# Side-chain swaps in a minibinder against a Papaver small ubiquitin-related modifier

The binder covered an exposed strand of the small ubiquitin-related modifier from Papaver, together with the neighbouring helix and nearby loops. All structures and binding effects reported here were computed, not measured.

Target: MGFGLRNRTCLPTNMSGVVVAEGSSSHVHITVKSNCVGDEVFFRMKRNSLLSKLINAYCELKGIQIVPSTFNTIRFVYDGTRIKPEDTPNQLGMENGAEIDCIVELIGGGY

Starting binder, 72 residues: QIDEENFIRVPKEDADELLKEFEDFLDKYSMLVYIIKGNNMYIRFKEFYNEKLREKILKFIKKLKKKKKKKQ

Co-folded model of the target and the binder:
Amino acid sequence: MGFGLRNRTCLPTNMSGVVVAEGSSSHVHITVKSNCVGDEVFFRMKRNSLLSKLINAYCELKGIQIVPSTFNTIRFVYDGTRIKPEDTPNQLGMENGAEIDCIVELIGGGY
Amino acid sequence: QIDEENFIRVPKEDADELLKEFEDFLDKYSMLVYIIKGNNMYIRFKEFYNEKLREKILKFIKKLKKKKKKKQ
Repeated sequence: MGFGLRNRTCLPTNMSGVVVAEGSSSHVHITVKSNCVGDEVFFRMKRNSLLSKLINAYCELKGIQIVPSTFNTIRFVYDGTRIKPEDTPNQLGMENGAEIDCIVELIGGGY
Repeated sequence: QIDEENFIRVPKEDADELLKEFEDFLDKYSMLVYIIKGNNMYIRFKEFYNEKLREKILKFIKKLKKKKKKKQ
């Protein structure tokens, strides 16, 4: 059943026409999707760069402030695993078309 | 929200060529951030405003548009 809405498995489908990284050994194209915040945002970054850069850029673009008091309200998840600021695309095995879910929980809906 | 002063609009069909053409330059400066809406890719140029790079990209996009019109 489709709780979580988007089919249990991600659709690593082509973002046809946009995300094509020929010889992508050094860089990876990543999409951040949100369950309630606007347009999807796409990133092209080095595989060994910290995902905290991606998270910070996303939050800045969307006007989201992550502070200790809201840390459990907003989380970034890749393939079922919560992303830590120290993680890199390489460490998480991300390839072109990787999708990160930005999950905004209702107030008090921590995990 | 997209505004035209902080984003460069690229037709989606031209996105791959543009990214390949400017790959090394874009990588050197910052992580590339963009949004897709309709038939366009919108590349954010938030930090380190570089007018020379912006002009080269816009010129390249115009060049691709001319090629497509000649092909019609």

The binder's second strand paired with the target's strand, with backbone hydrogen bonds from binder L32 and Y34 to target R44 and F42. Binder M31, V33 and I35 faced a largely hydrophobic surface that included target F43, M45 and L61. Each mutant was built from and compared with the best design so far, called the reference. All swaps refer to the binder.

## D16N+K71Q

D16N+K71Q was a predicted improvement on the starting design and became the reference. In the binder's first helix, D16 had only grazed target G17 and V19, whereas neutral N16 rested against V19. Position 71 made no steady contact with either side chain. Binder D27 also gained a hydrogen bond to target S24. The effects of the two swaps could not be separated.

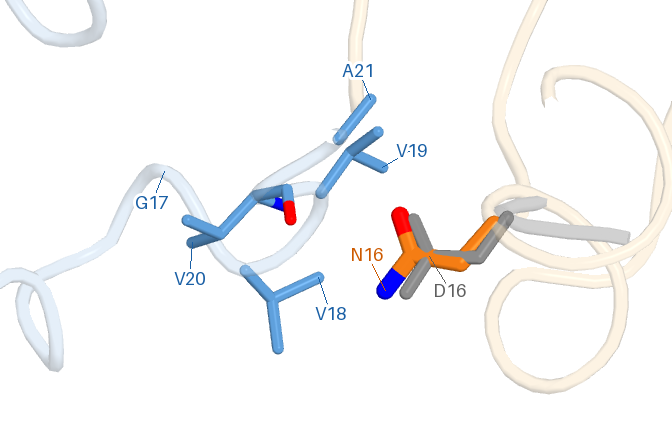
D16N near target G17 and V19, with the old side chain gray, the new one orange and target residues blue. In every panel, a dashed line is a polar contact in that particular model; the description keeps to bonds found in a majority of the models.

## A15G+Y29L+M31K

The A15G+Y29L+M31K mutant was predicted to bind far worse. Binder M31 had nestled among target F43, M45, K53 and L54, while K31 reached only M45 and A57. A positive charge probably suited this hydrophobic site poorly, although glycine could also have destabilized the first helix. Binder L29 kept the backbone hydrogen bond to target H27.

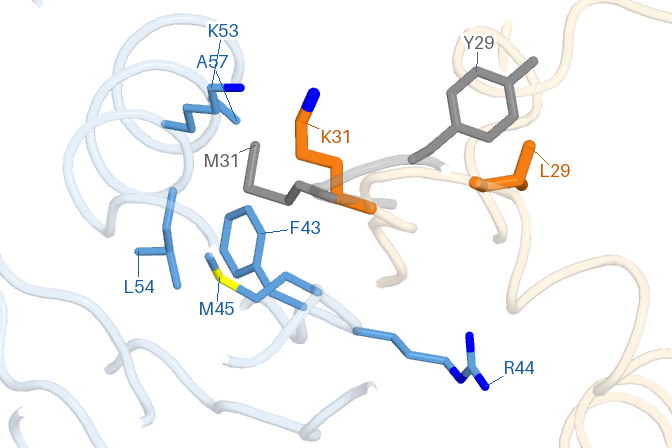
M31K and Y29L with target F43, M45, K53, L54 and A57.

## Y34I

Introducing Y34I weakened predicted binding. Isoleucine preserved the strand pairing and side-chain contact with target F42, but lost the tyrosine's hydrogen bond and packing with target H29. The hydroxyl-bearing ring therefore seemed to supply something that an aliphatic group could not.

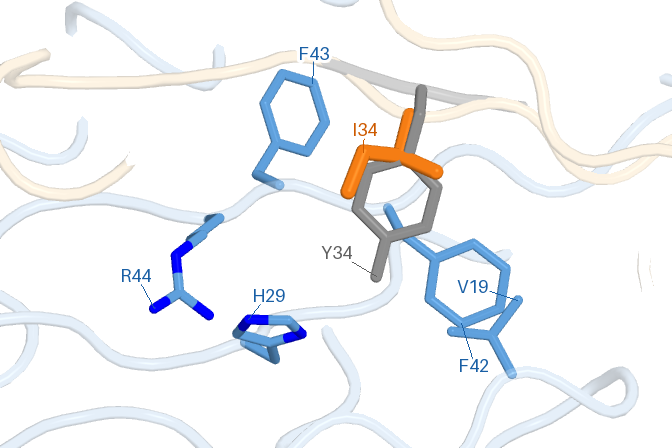
Y34I beside target H29 and F42.

## N16Q

With N16Q, the modelled complex appeared about as stable as the reference, which was retained. The longer amide traded contact with target V19 for contact with V20, suggesting that this loop accepted either length.

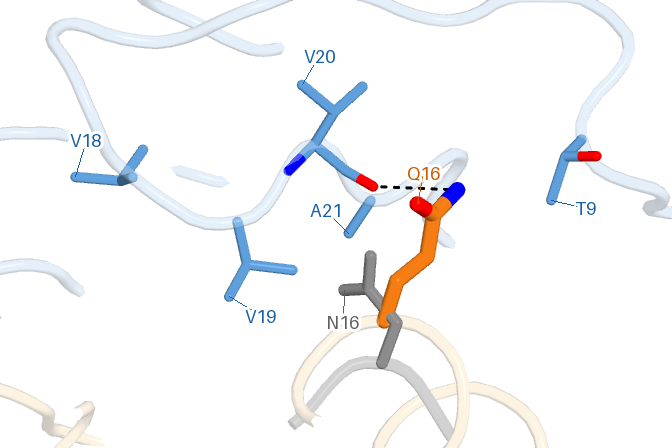
N16Q beside target V19 and V20.

## N16M+V33Y

Relative to the reference, N16M+V33Y gave a far poorer predicted binder. Binder M16 still lay against target V19. On the paired strand, V33 had touched target F43, and Y33 additionally reached V41 and L61. However, binder D27 lost its bond to target S24 and binder Y34 its packing on target H29. The bulky ring may have displaced the strand, though it was not tested alone.

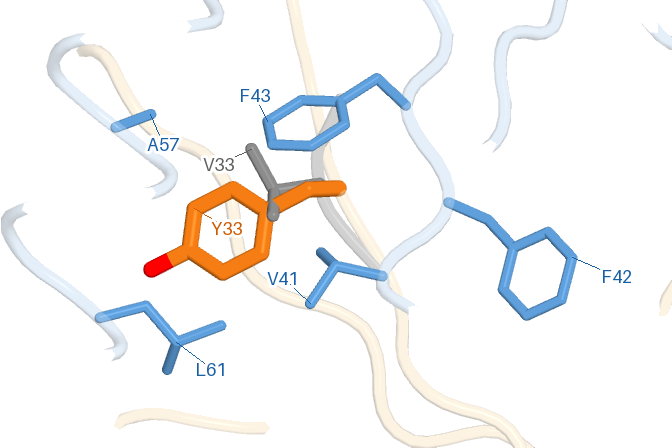
V33Y among target V41, F43 and L61.

## L19V+D27E+R44E

L19V+D27E+R44E was a predicted regression from the reference. Binder E27 kept the salt bridge to target R44 but hydrogen-bonded to S26 in place of H27. Reversing the charge at binder position 44, in the third strand, removed a salt bridge to target E60. Binder position 19 shifted from target A21 to V20. Any of these changes could have contributed.

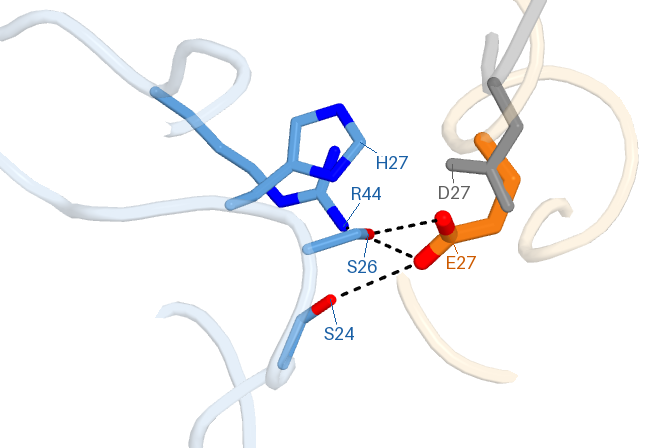
D27E with target S24, S26, H27 and R44.

## M31D+V33I+R44Q

The M31D+V33I+R44Q mutant was computed to bind far worse, and its placement on the target was too uncertain for contacts to be assigned. Putting a carboxylate in the methionine's hydrophobic site was a plausible cause, but the other swaps could not be excluded.

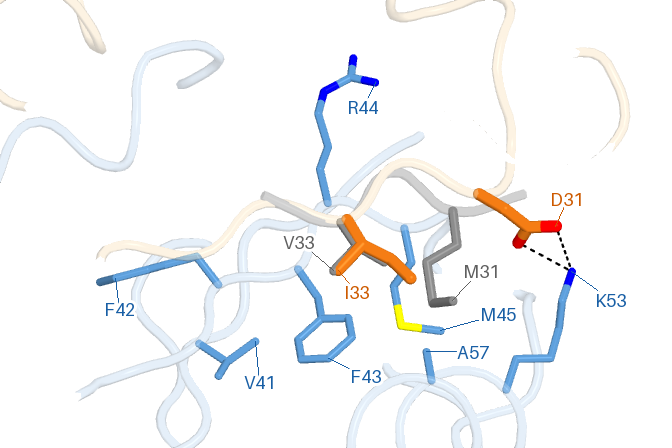
M31D and V33I near target F43, M45 and K53.

## D27N

Introducing D27N improved predicted binding, and this mutant became the reference. At the end of the first helix, asparagine still leaned on target H27 and replaced the salt bridge to target R44 with a hydrogen bond. The bonds to target S24 and H27 disappeared, so the contacts did not explain the gain.

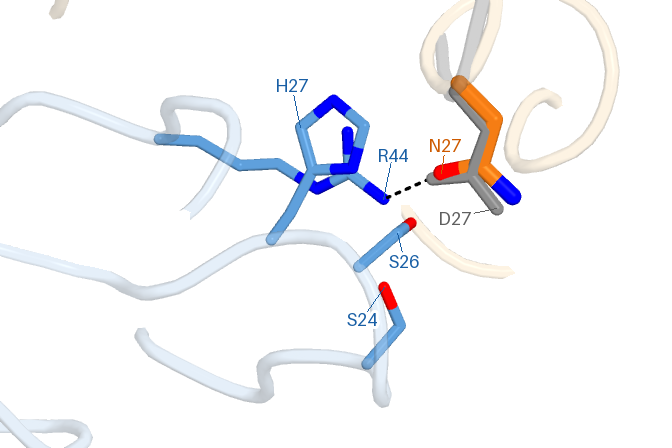
D27N with target S24, H27 and R44.

## N27Q+M31W

Carrying N27Q+M31W, the modelled complex appeared far less stable than the reference. Binder Q27 only brushed target H27 and R44, where the shorter amide had engaged both. Binder W31 touched target F43, M45 and A57 but not K53 or L54. A rigid indole may have fitted less well than flexible methionine, although neither swap was isolated.

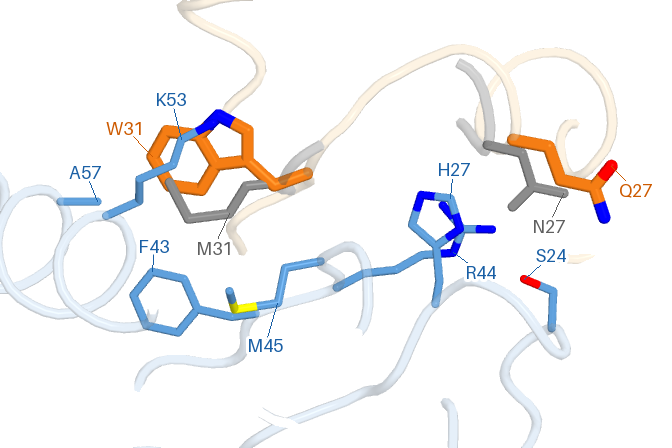
M31W and N27Q with target H27, F43, R44 and M45.

## Y34L

Y34L made the design a poorer predicted binder than the reference. Like isoleucine, leucine held on to target F42 but gave up both packing and hydrogen bonding with target H29. The agreement between these single swaps supported a role for the tyrosine in spanning both residues.

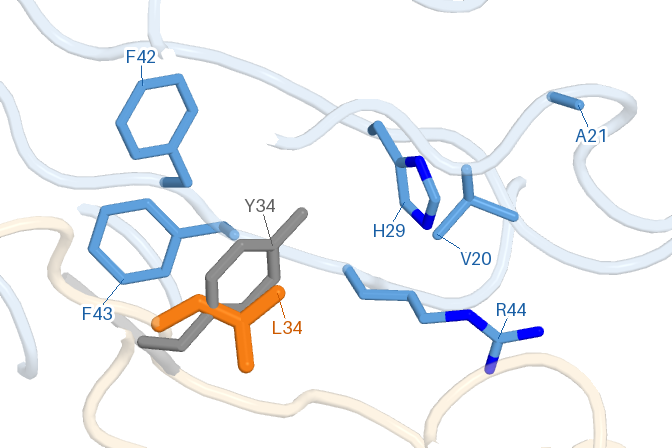
Y34L beside target H29 and F42.

## R44P

R44P was a large predicted regression. Binder position 44 exchanged its salt bridge with target E60 for contact with target L61, and more distant hydrogen bonds to target H27, H29 and R44 were lost. Proline lacks a backbone NH and may have distorted the binder's third strand, in addition to removing the charge.

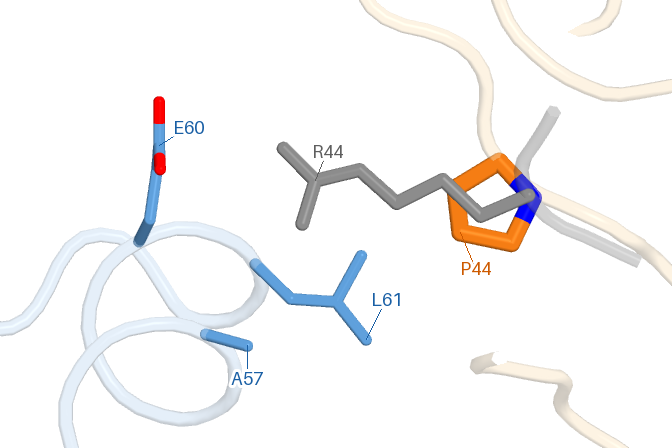
R44P near target E60 and L61.

## S30D

The S30D mutant was predicted to bind about as well as the reference and was not kept. In the loop before the paired strand, binder S30 had hydrogen-bonded to target K53 and to the backbone of target K46. Aspartate retained the backbone bond and formed salt bridges with both lysines. The cost of desolvating these charges may have offset their attraction.

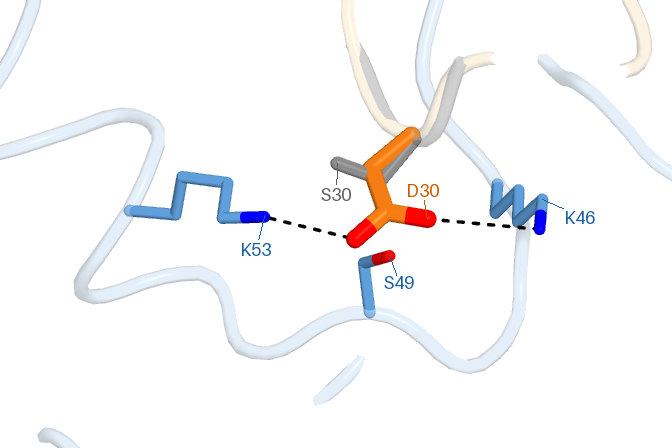
S30D with target K46 and K53.

## L19F+D24K+N27D

Introducing L19F+D24K+N27D strengthened predicted binding, and the mutant became the reference. Binder L19 had scarcely reached target H29, whereas the larger F19 ring lay against target A21, H29 and R44. Binder D27 recovered its salt bridge to target R44 and hydrogen bonds to S24 and H27. Position 24 made no steady contact before or after. Because asparagine had earlier outperformed aspartate at position 27, the new aromatic packing was a plausible source of the gain, but it was not tested separately.

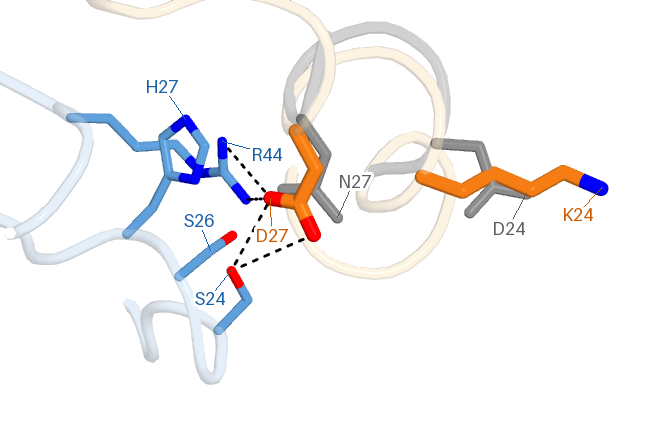
N27D and D24K with target S24, H27 and R44.

## M31A+R44P

With M31A+R44P, the modelled complex appeared much less stable than the reference. The small binder A31 only skimmed target F43 and M45 and no longer reached K53 or L54, while binder P44 again lost the bridge to target E60. Proline alone had already caused a large decline, so the cost of alanine remained unresolved.

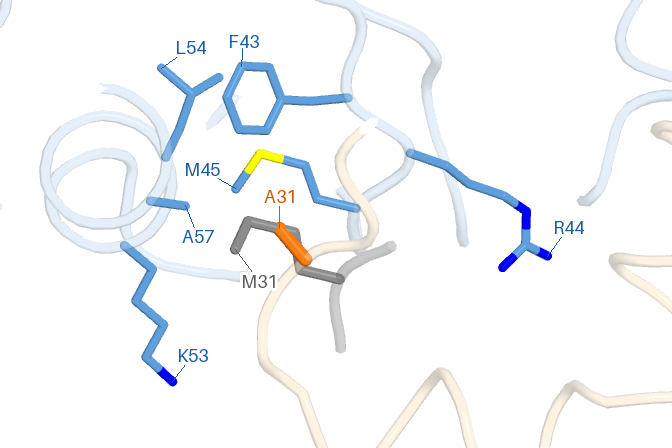
M31A with target F43, M45, K53 and L54.

## Y49K

Y49K gave a predicted binder about equivalent to the reference and was not adopted. Neither side chain made steady contact with the target from this binder loop, consistent with the lack of effect.

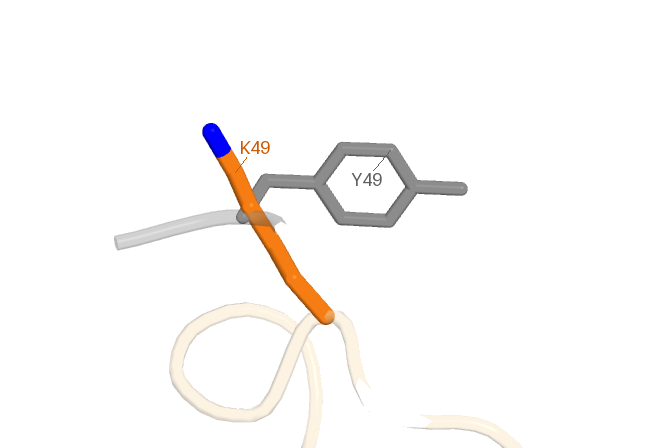
Y49K, with no target residue close enough to be drawn.

## S30D+N39D

S30D+N39D produced essentially no predicted change, and the reference stood. Binder D30 again paired with target K46 and K53 without evident benefit. Binder position 39, in a loop, had no steady target contact as either amide or acid.

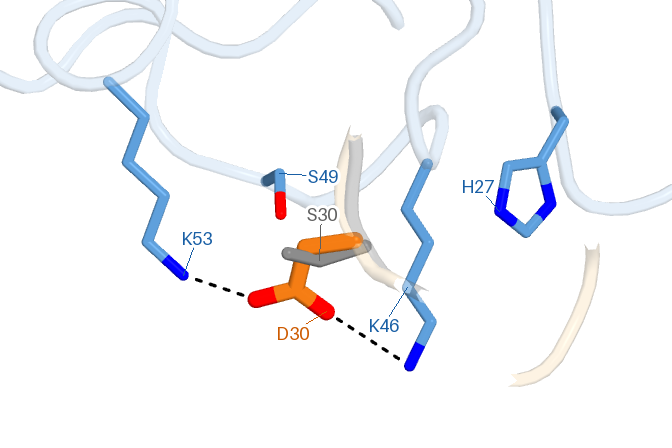
S30D beside target K46 and K53.

## F7Y+Y49K

The F7Y+Y49K mutant was expected to bind about as well as the reference, which was again retained. In the binder's first strand, both rings at position 7 only grazed target L61, and position 49 stayed out of contact. Binder I35 shifted from target L61 to V41, exchanging one hydrophobic partner for another.

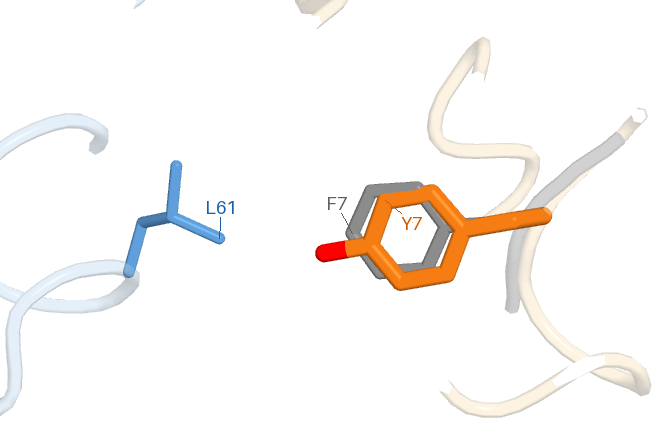
F7Y near target L61.

## R44P

Introducing R44P into the reference that now carried F19 sharply weakened predicted binding. The salt bridge to target E60 was lost again, and proline made only marginal contact with target L61. The penalty thus held in both backgrounds.

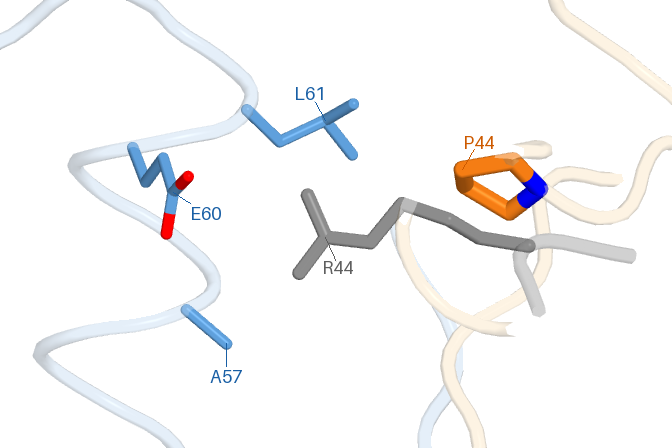
R44P with target E60 and L61.

## Final design and target preferences

The best design was the L19F+D24K+N27D mutant. It differed from the start by D16N+L19F+D24K+K71Q, with position 27 back at aspartate. It was predicted to bind far better than the starting design, and its interface was modelled with confidence.

Final binder: QIDEENFIRVPKEDANELFKEFEKFLDKYSMLVYIIKGNNMYIRFKEFYNEKLREKILKFIKKLKKKKKKQQ

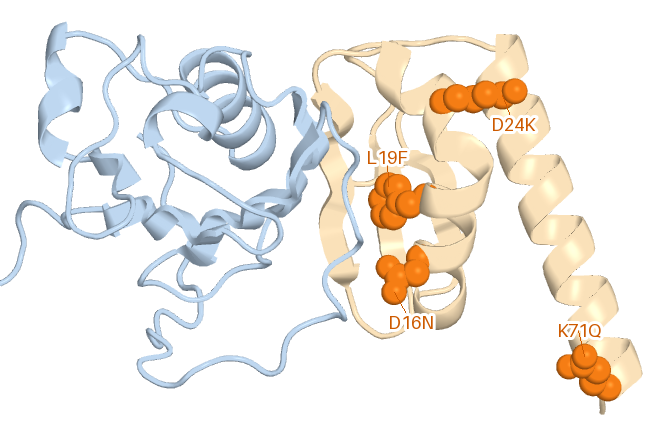
The final complex, with the target pale blue, the binder pale orange and side chains that differ from the start as orange spheres.

The predictions favored a binder strand paired with target F42 and R44 and continuing into a loop bonded to target K46. Along this strand, they favored tyrosine at binder position 34 to span target H29 and F42. Flexible, hydrophobic methionine at 31 and compact valine at 33 also appeared preferred against target F43, although these positions were changed only alongside others.

On the binder's first helix, the predictions favored a short polar side chain, aspartate or asparagine, at 27 beside target H27 and R44. More tentatively, they favored an aromatic ring at 19 and a neutral amide at 16. Arginine was preferred at binder position 44, opposite target E60. Added salt bridges from binder position 30 brought no predicted gain, nor did the swaps tried at 7, 39 and 49.

The clearest choices to avoid were proline at binder position 44 and aliphatic replacements for Y34. Charged, very small or bulky residues at 31, tyrosine at 33 and longer side chains at 27 occurred only in combined mutants, all with weaker predicted binding.